Mutating a minibinder against a molybdopterin synthase subunit

The target was the molybdopterin synthase sulfur carrier subunit from Alphaproteobacteria.

Target sequence: MAKVKVTLTTGTALQFTDGATEVHVEARNADQMVKALEARFPGLGTAIEQTMSIAIDGVILPDAFLEKVDEDSEISILPKIGGGKKISNSKTY

Starting binder sequence: HLSLEQVALYEETFAILIKRQKKKGLEKLSPSQKKSLKIMEIIVNKGFENISKKEKKELLKEAEPLAKEGSENAKLIINMIRSYLN

Folding the sequences together gives this model.
């Protein structure tokens, strides 16, 4: 297990971590990291799985589930912003 | 279309990605990731509202092949600009 620094956007921090945009958890992969974040900040792990993306070292990973993480990893949790949406999200009913 | 709140979130997201890539070293990036980084820098440094519609369309055309080459960051650029143009 390594102490991993996780960076959040300001909106995510206000909602889940009392405004702290950098938090630390112990994990060896992204799955463990998400579970540790959920245990410490109720709702954050679920939100990550449902509405957010994980970036490692500034690169968004489409499936980070088993990616290894350590204290040198630059982890960012980034809300999905209409990203990857098809035309159906352009105000259709 | 793209709300002011969405523009701010895209720009914050890009700023975070840029900072982390520069911290870890640009030599680790693929050519498509490097080009995606430069586009994100243009958007953050100028401000999306200060980029003309013509330049936004040009940036979109530059980003499209980068996403096809596997740049996930380019997909964000495309989504931002397409949301604005719709």
């Amino acid at each position: 297990m390594a102490k991993v620094k996780v960076t959040l956007t300001t909106g995510t921090a206000l909602q889940f971590t009392d405004g702290a945009t950098e938090v630390h958890v112990e994990a060896r992969n992204a799955d463990q990291m998400v579970k540790a974040l959920e245990a410490r900040f109720p709702g954050l792990g679920t939100a990550i799985e449902q509405t957010m993306s994980i970036a490692i070292d500034g690169v968004i990973l489409p499936d980070a589930f088993l990616e290894k993480v350590d204290e040198d990893s630059e982890i960012s949790i980034l809300p999905k912003i209409g990203g990857g949406k098809k035309i159906s999200n352009s105000k259709t009913y | 279309h793209l709300s002011l709140e969405q523009v701010a979130l895209y720009e914050e997201t890009f700023a975070i990605l840029i900072k982390r890539q520069k911290k870890k070293g640009l030599e680790k990036l693929s050519p498509s990731q490097k080009k995606s980084l430069k586009i994100m820098e243009i958007i953050v440094n100028k401000g999306f509202e200060n980029i003309s519609k013509k330049e936004k369309k040009e940036l979109l055309k530059e980003a499209e092949p980068l996403a096809k080459e596997g740049s996930e960051n380019a997909k964000l650029i495309i989504n931002m600009i397409r949301s604005y143009l719709n």

All structures and changes in binding described here were predicted by computation, not measured.

For the first mutant, carrying Y10K and E12K, predicted association with the target was strongly disfavored relative to the starting design. In the binder's first helix, Tyr10 had rested against target Ile81 and hydrogen-bonded to its backbone, while Glu12 had touched target Thr9 and hydrogen-bonded to Thr10. The mutant could not be placed reliably, and the effects of the two lysines could not be separated.

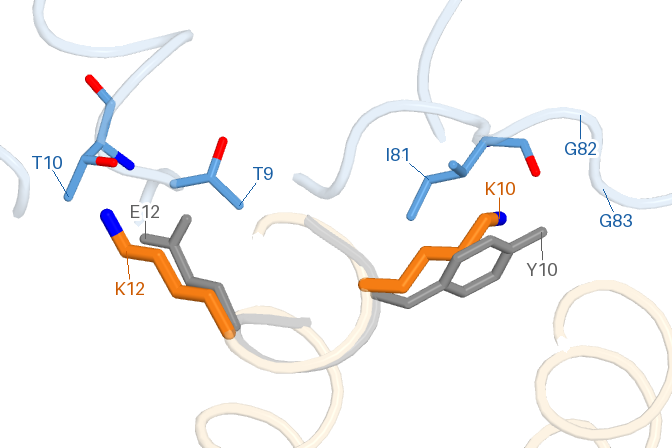
Y10K and E12K overlaid on the earlier pose, with old side chains in gray, new ones in orange, and target Thr9, Thr10 and Ile81 in blue. Only one of the repeated predictions is pictured each time, with dashes for its possible hydrogen bonds; the text counts only contacts that most of the models share.

Under I16V, the modelled interface became much weaker. Binder Ile16 had reached from the first helix to target Thr9 and Leu78. Valine is only one carbon smaller, yet no dependable binding arrangement emerged, suggesting that this patch needed a close fit.

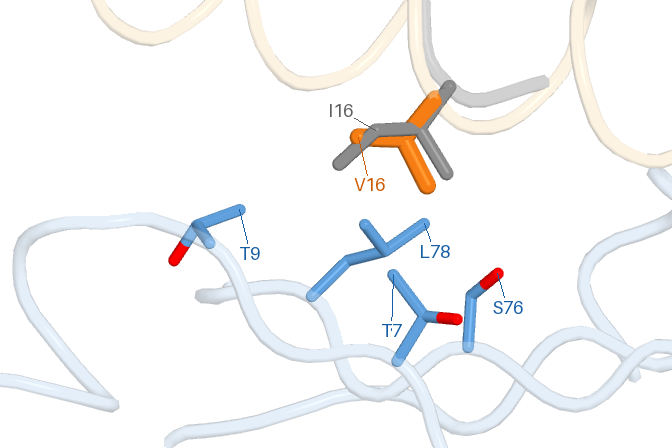
I16V beside target Thr7, Thr9, Ser76 and Leu78.

The Y10S mutant was predicted to bind more weakly than the starting design. Serine still touched target Ile81 but lacked tyrosine's hydrogen bond to its backbone. The binder shifted, bringing its Thr13 and Phe14 onto target Ile81 and drawing its Leu9 away from target Thr9 and Ile81. The aromatic ring may have helped seat the helix.

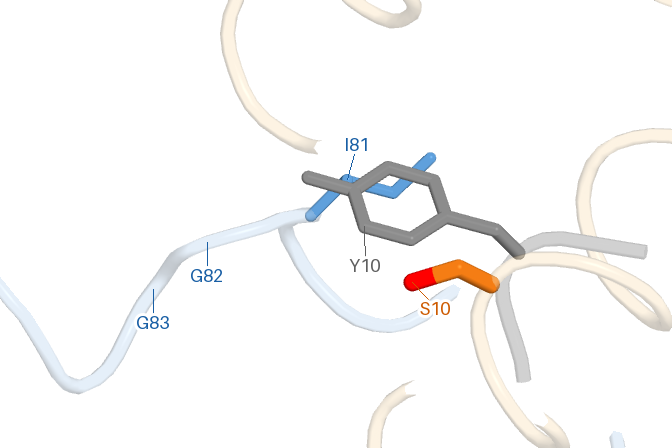
Y10S beside target Ile81, Gly82 and Gly83.

Next came E12R, which greatly diminished predicted binding and left the binder's placement uncertain. Binder Glu12 had hydrogen-bonded to both the backbone and side chain of target Thr10. Arginine, a donor rather than an acceptor, probably could not take over that role.

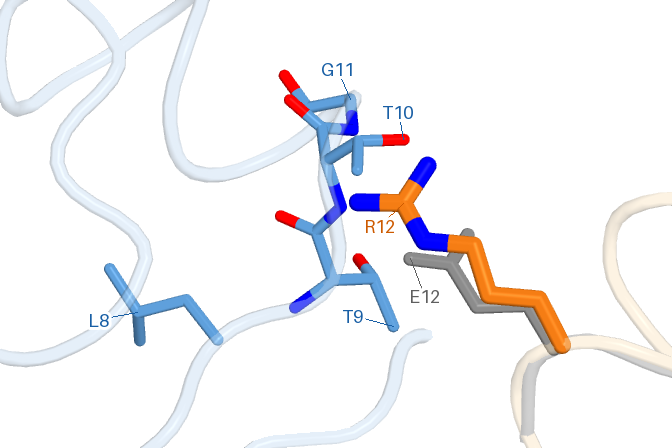
E12R overlaid on the earlier pose near target Thr9 and Thr10.

When L17N and R20H were applied, contact with the target was expected to weaken sharply. In the first helix, binder Leu17 had covered target Gly58, Ile60 and Leu78, while binder Arg20 had hydrogen-bonded to target Thr7 and formed salt bridges with Glu22 and Glu74. Losing either the hydrophobic cover or the charge could have mattered, but there was no trustworthy structure to consult.

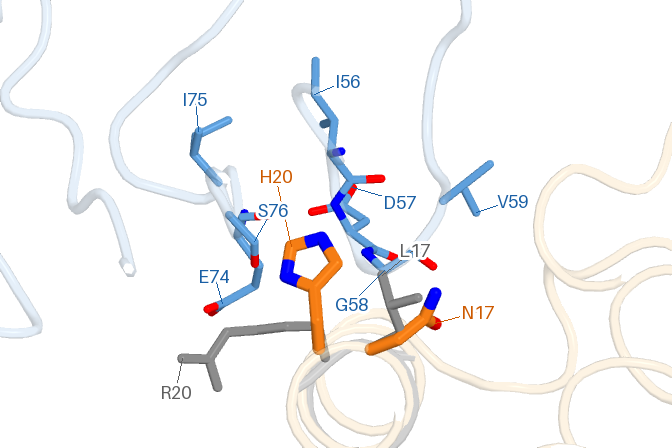
L17N and R20H overlaid on the earlier pose near target Gly58, Glu74 and Ser76.

For the binder carrying E12S, computed association was heavily disfavored, and no clear placement emerged. Serine adds neither bulk nor positive charge, so losing glutamate itself seemed costly. The short hydroxyl side chain probably could not reproduce its bonds to target Thr10.

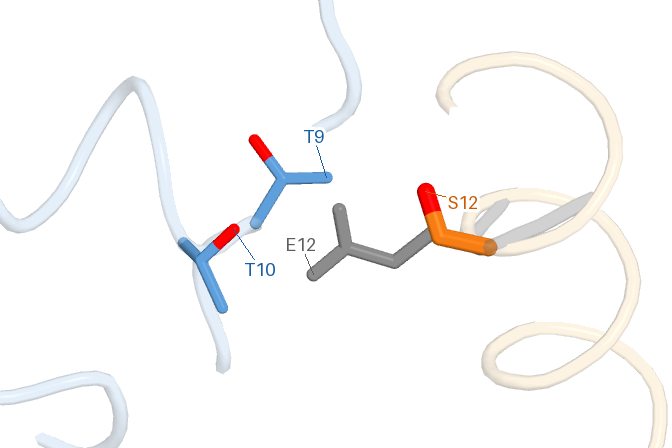
E12S overlaid on the earlier pose near target Thr9 and Thr10.

Under N79S, the predicted interface became neither appreciably stronger nor weaker. Binder Asn79, in the fourth helix, had made no consistent contact, and serine only grazed target Ile81 and Gly82. Binder Leu9 lost touch with target Thr9, and binder Gln21 with target Gly58, at no evident cost. The mutation was not kept.

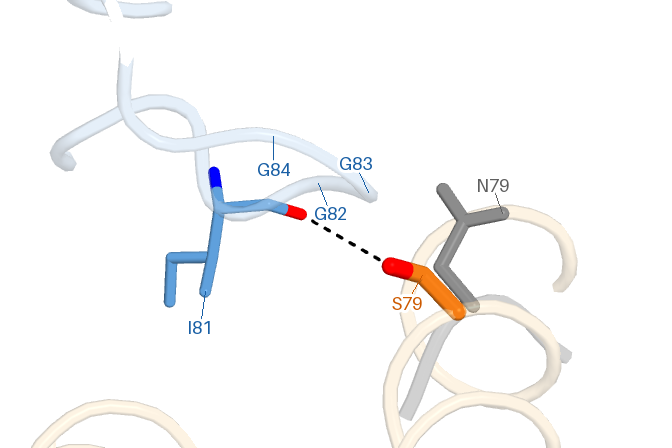
N79S beside target Ile81 and Gly82.

The K24N mutant showed weaker predicted binding than the starting design. Late in the first helix, binder Lys24 had formed a salt bridge with target Asp57, leaned on Glu74 and hydrogen-bonded to the Asp72 backbone. Short, neutral asparagine likely suited this acidic patch less well, though its position was uncertain.

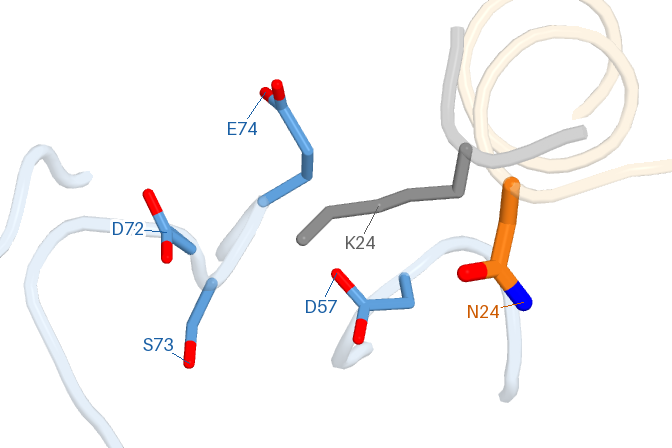
K24N beside target Asp57, Asp72 and Glu74.

Y10F and K24Y were examined together, and they greatly reduced modelled binding. Phenylalanine lacked the hydroxyl available for bonding to target Ile81, and tyrosine lacked the charge that had paired with target Asp57. The complex was not modelled with confidence, and neither mutation could be singled out.

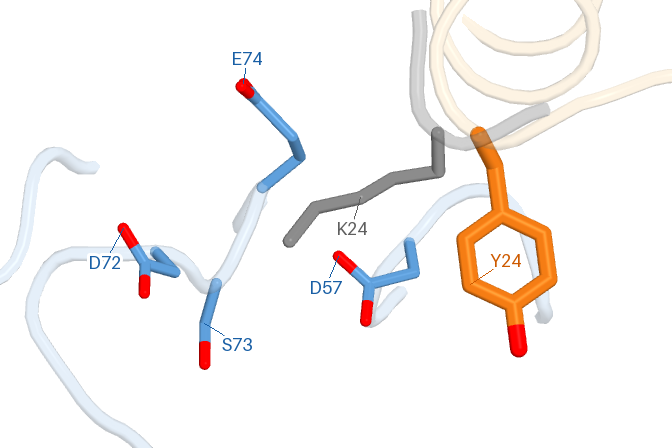
K24Y beside target Asp57, Asp72 and Glu74.

With H1Y and I16F applied, contact was predicted to weaken severely, with no settled placement. Binder His1 had lain in a loop without a regular partner, whereas binder Ile16 had fitted against target Thr9 and Leu78. A rigid ring may have crowded that spot, although I16F was not tested alone.

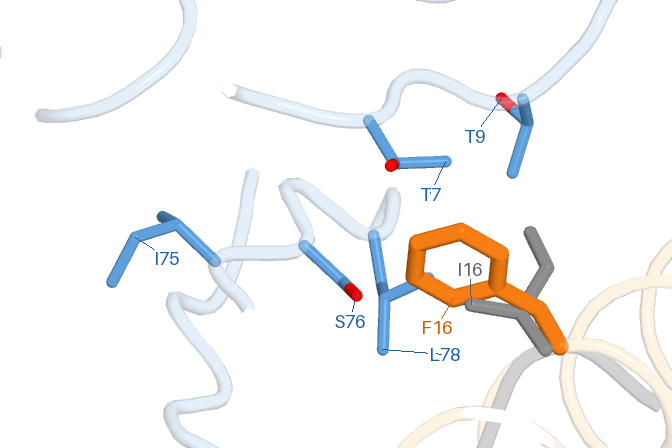
I16F overlaid on the earlier pose near target Thr7, Thr9 and Leu78.

For the binder carrying R20K, predicted association was strongly favored over the starting design. Lysine kept the hydrogen bond to target Thr7 and the salt bridge with Glu74, and now also nestled against Thr7. It gave up the bridge to target Glu22 and sat near the positive target Lys5, while binder Glu12 lost some packing on target Thr10. The slimmer tip perhaps fitted the target's strands well enough to outweigh these costs. This became the best design so far, and R20K was carried forward.

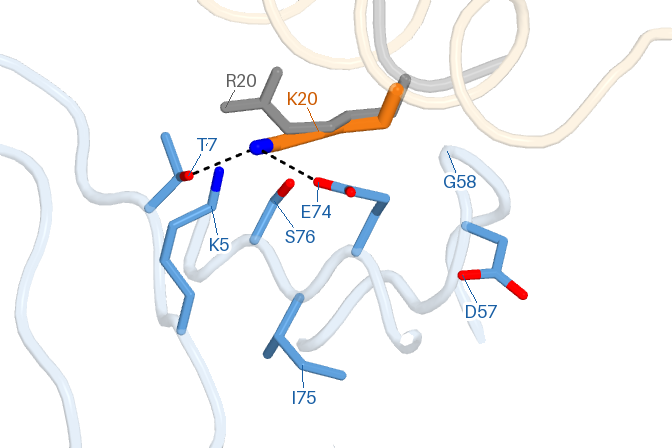
R20K beside target Lys5, Thr7 and Glu74.

Under L17P and Q33M, the computed interface became far weaker than in the best design so far, and its geometry was unclear. Binder Leu17 had lain against target Gly58, Ile60 and Leu78, and binder Gln33, in the second helix, against target Val59. Proline could both remove packing and distort the first helix, but the methionine's share was unknown.

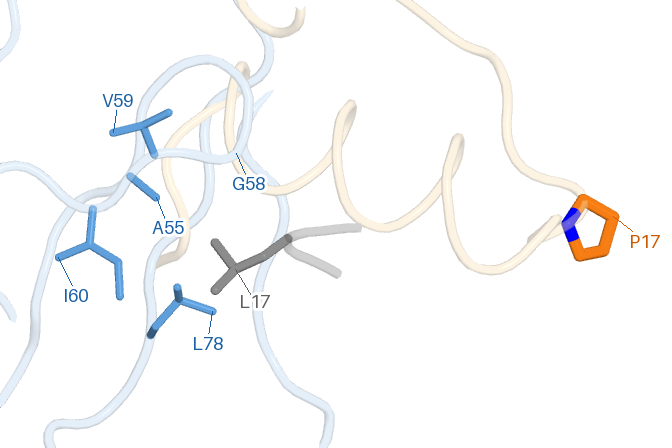
L17P overlaid on the earlier pose near target Gly58, Ile60 and Leu78.

The T13I mutant was expected to bind more strongly than the best design so far. In the middle of the first helix, binder Thr13 had touched only target Leu78, whereas isoleucine also reached Pro79 and Ile81. A larger, nonpolar side chain plausibly matched this hydrophobic surface better. T13I was kept alongside R20K.

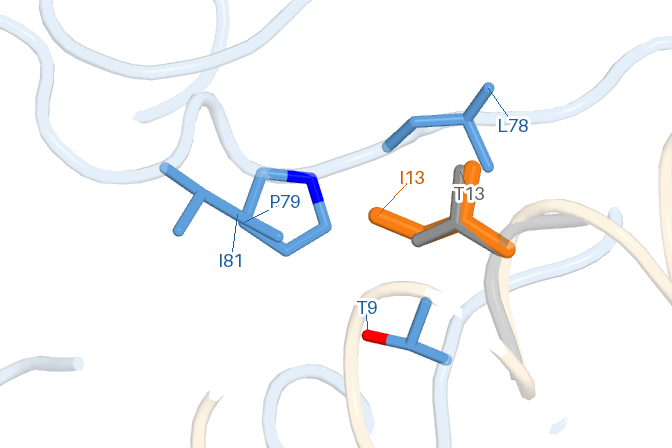
T13I beside target Leu78, Pro79 and Ile81.

The next mutant combined L17N and K23N, which sharply diminished predicted binding. Binder Lys23, in the first helix, had formed a salt bridge with target Glu74 while lying near target Lys5. No reliable complex emerged. Both mutants containing L17N fared badly, consistent with a need for a nonpolar partner for target Ile60 and Leu78, though neither isolated it.

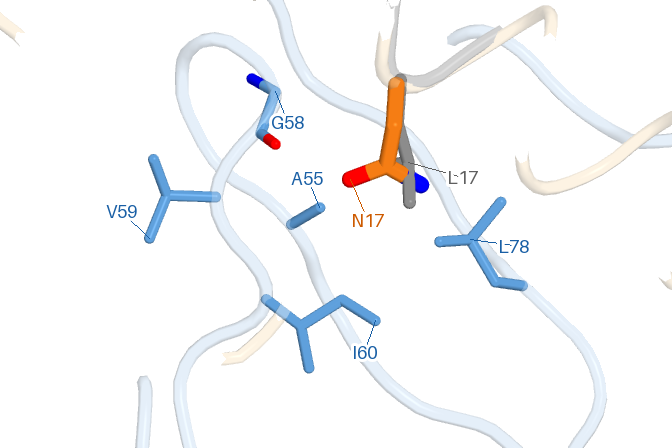
L17N overlaid on the earlier pose near target Gly58, Ile60 and Leu78.

When L26V and S71N were applied, contact with the target was predicted to strengthen. Both positions lay in binder loops and made no lasting target contact before or after. Binder Asn73 gained packing against target Ile60, but the contacts did not reveal how, or which mutation helped. Both joined the best design so far.

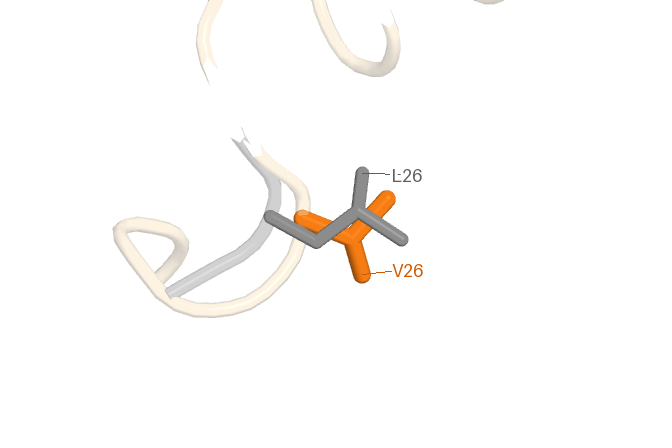
L26V, with no target residue close enough to be drawn.

For the binder carrying L9E, predicted association was about on par with the best design so far. Early in the first helix, binder Leu9 had touched target Thr9, Pro79 and Ile81. Glutamate retained only Ile81, and binder Ile16 lost contact with target Leu78. The contacts did not explain why this cost so little, and L9E was not kept.

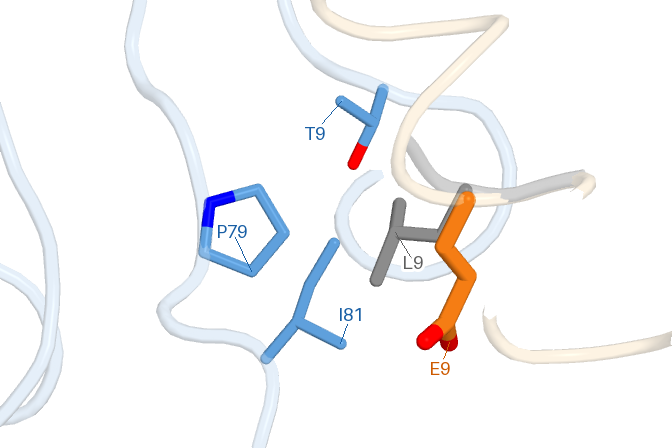
L9E beside target Thr9, Pro79 and Ile81.

The best design overall carried T13I, R20K, L26V and S71N. Its interface was modelled with confidence, and its predicted binding was far better than that of the start.

Final binder sequence: HLSLEQVALYEEIFAILIKKQKKKGVEKLSPSQKKSLKIMEIIVNKGFENISKKEKKELLKEAEPLAKEGNENAKLIINMIRSYLN

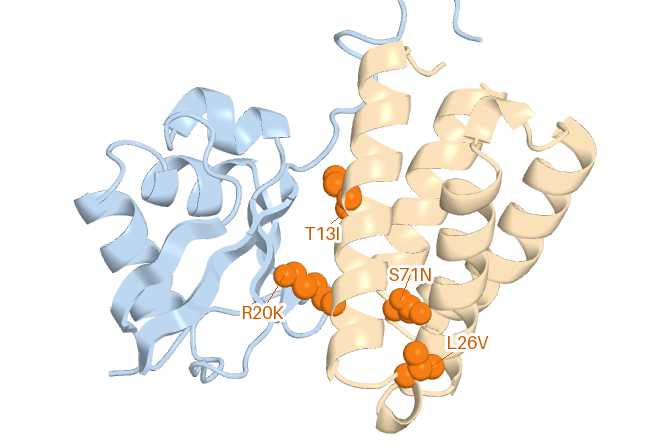
The final complex, with the target in pale blue, the binder in pale orange, and the side chains of T13I, R20K, L26V and S71N as orange spheres.

The predictions favored a binder whose first helix carried the interface, with a hydrophobic center and polar anchors on either side. In the center, binder Ile13, Ile16 and Leu17 gathered around target Leu78. Isoleucine did better than threonine at position 13 and much better than valine at 16. On one side, the preferred residues were glutamate at 12, bonding to target Thr10, and tyrosine at 10, which still lay against target Ile81 in the final design although its hydrogen bond had gone. On the other, they were lysine rather than arginine at 20, facing target Thr7 and Glu74, and lysine at 24, facing target Asp57.

The predictions argued against replacing binder Glu12, shrinking Tyr10 or Ile16, or neutralizing Lys24. Less directly, through paired mutations, they also discouraged a ring at 16 and asparagine or proline at 17. Binder positions 9 and 79 tolerated the changes tried, and the paired gain at 26 and 71 suggested that loops outside the interface were also worth varying.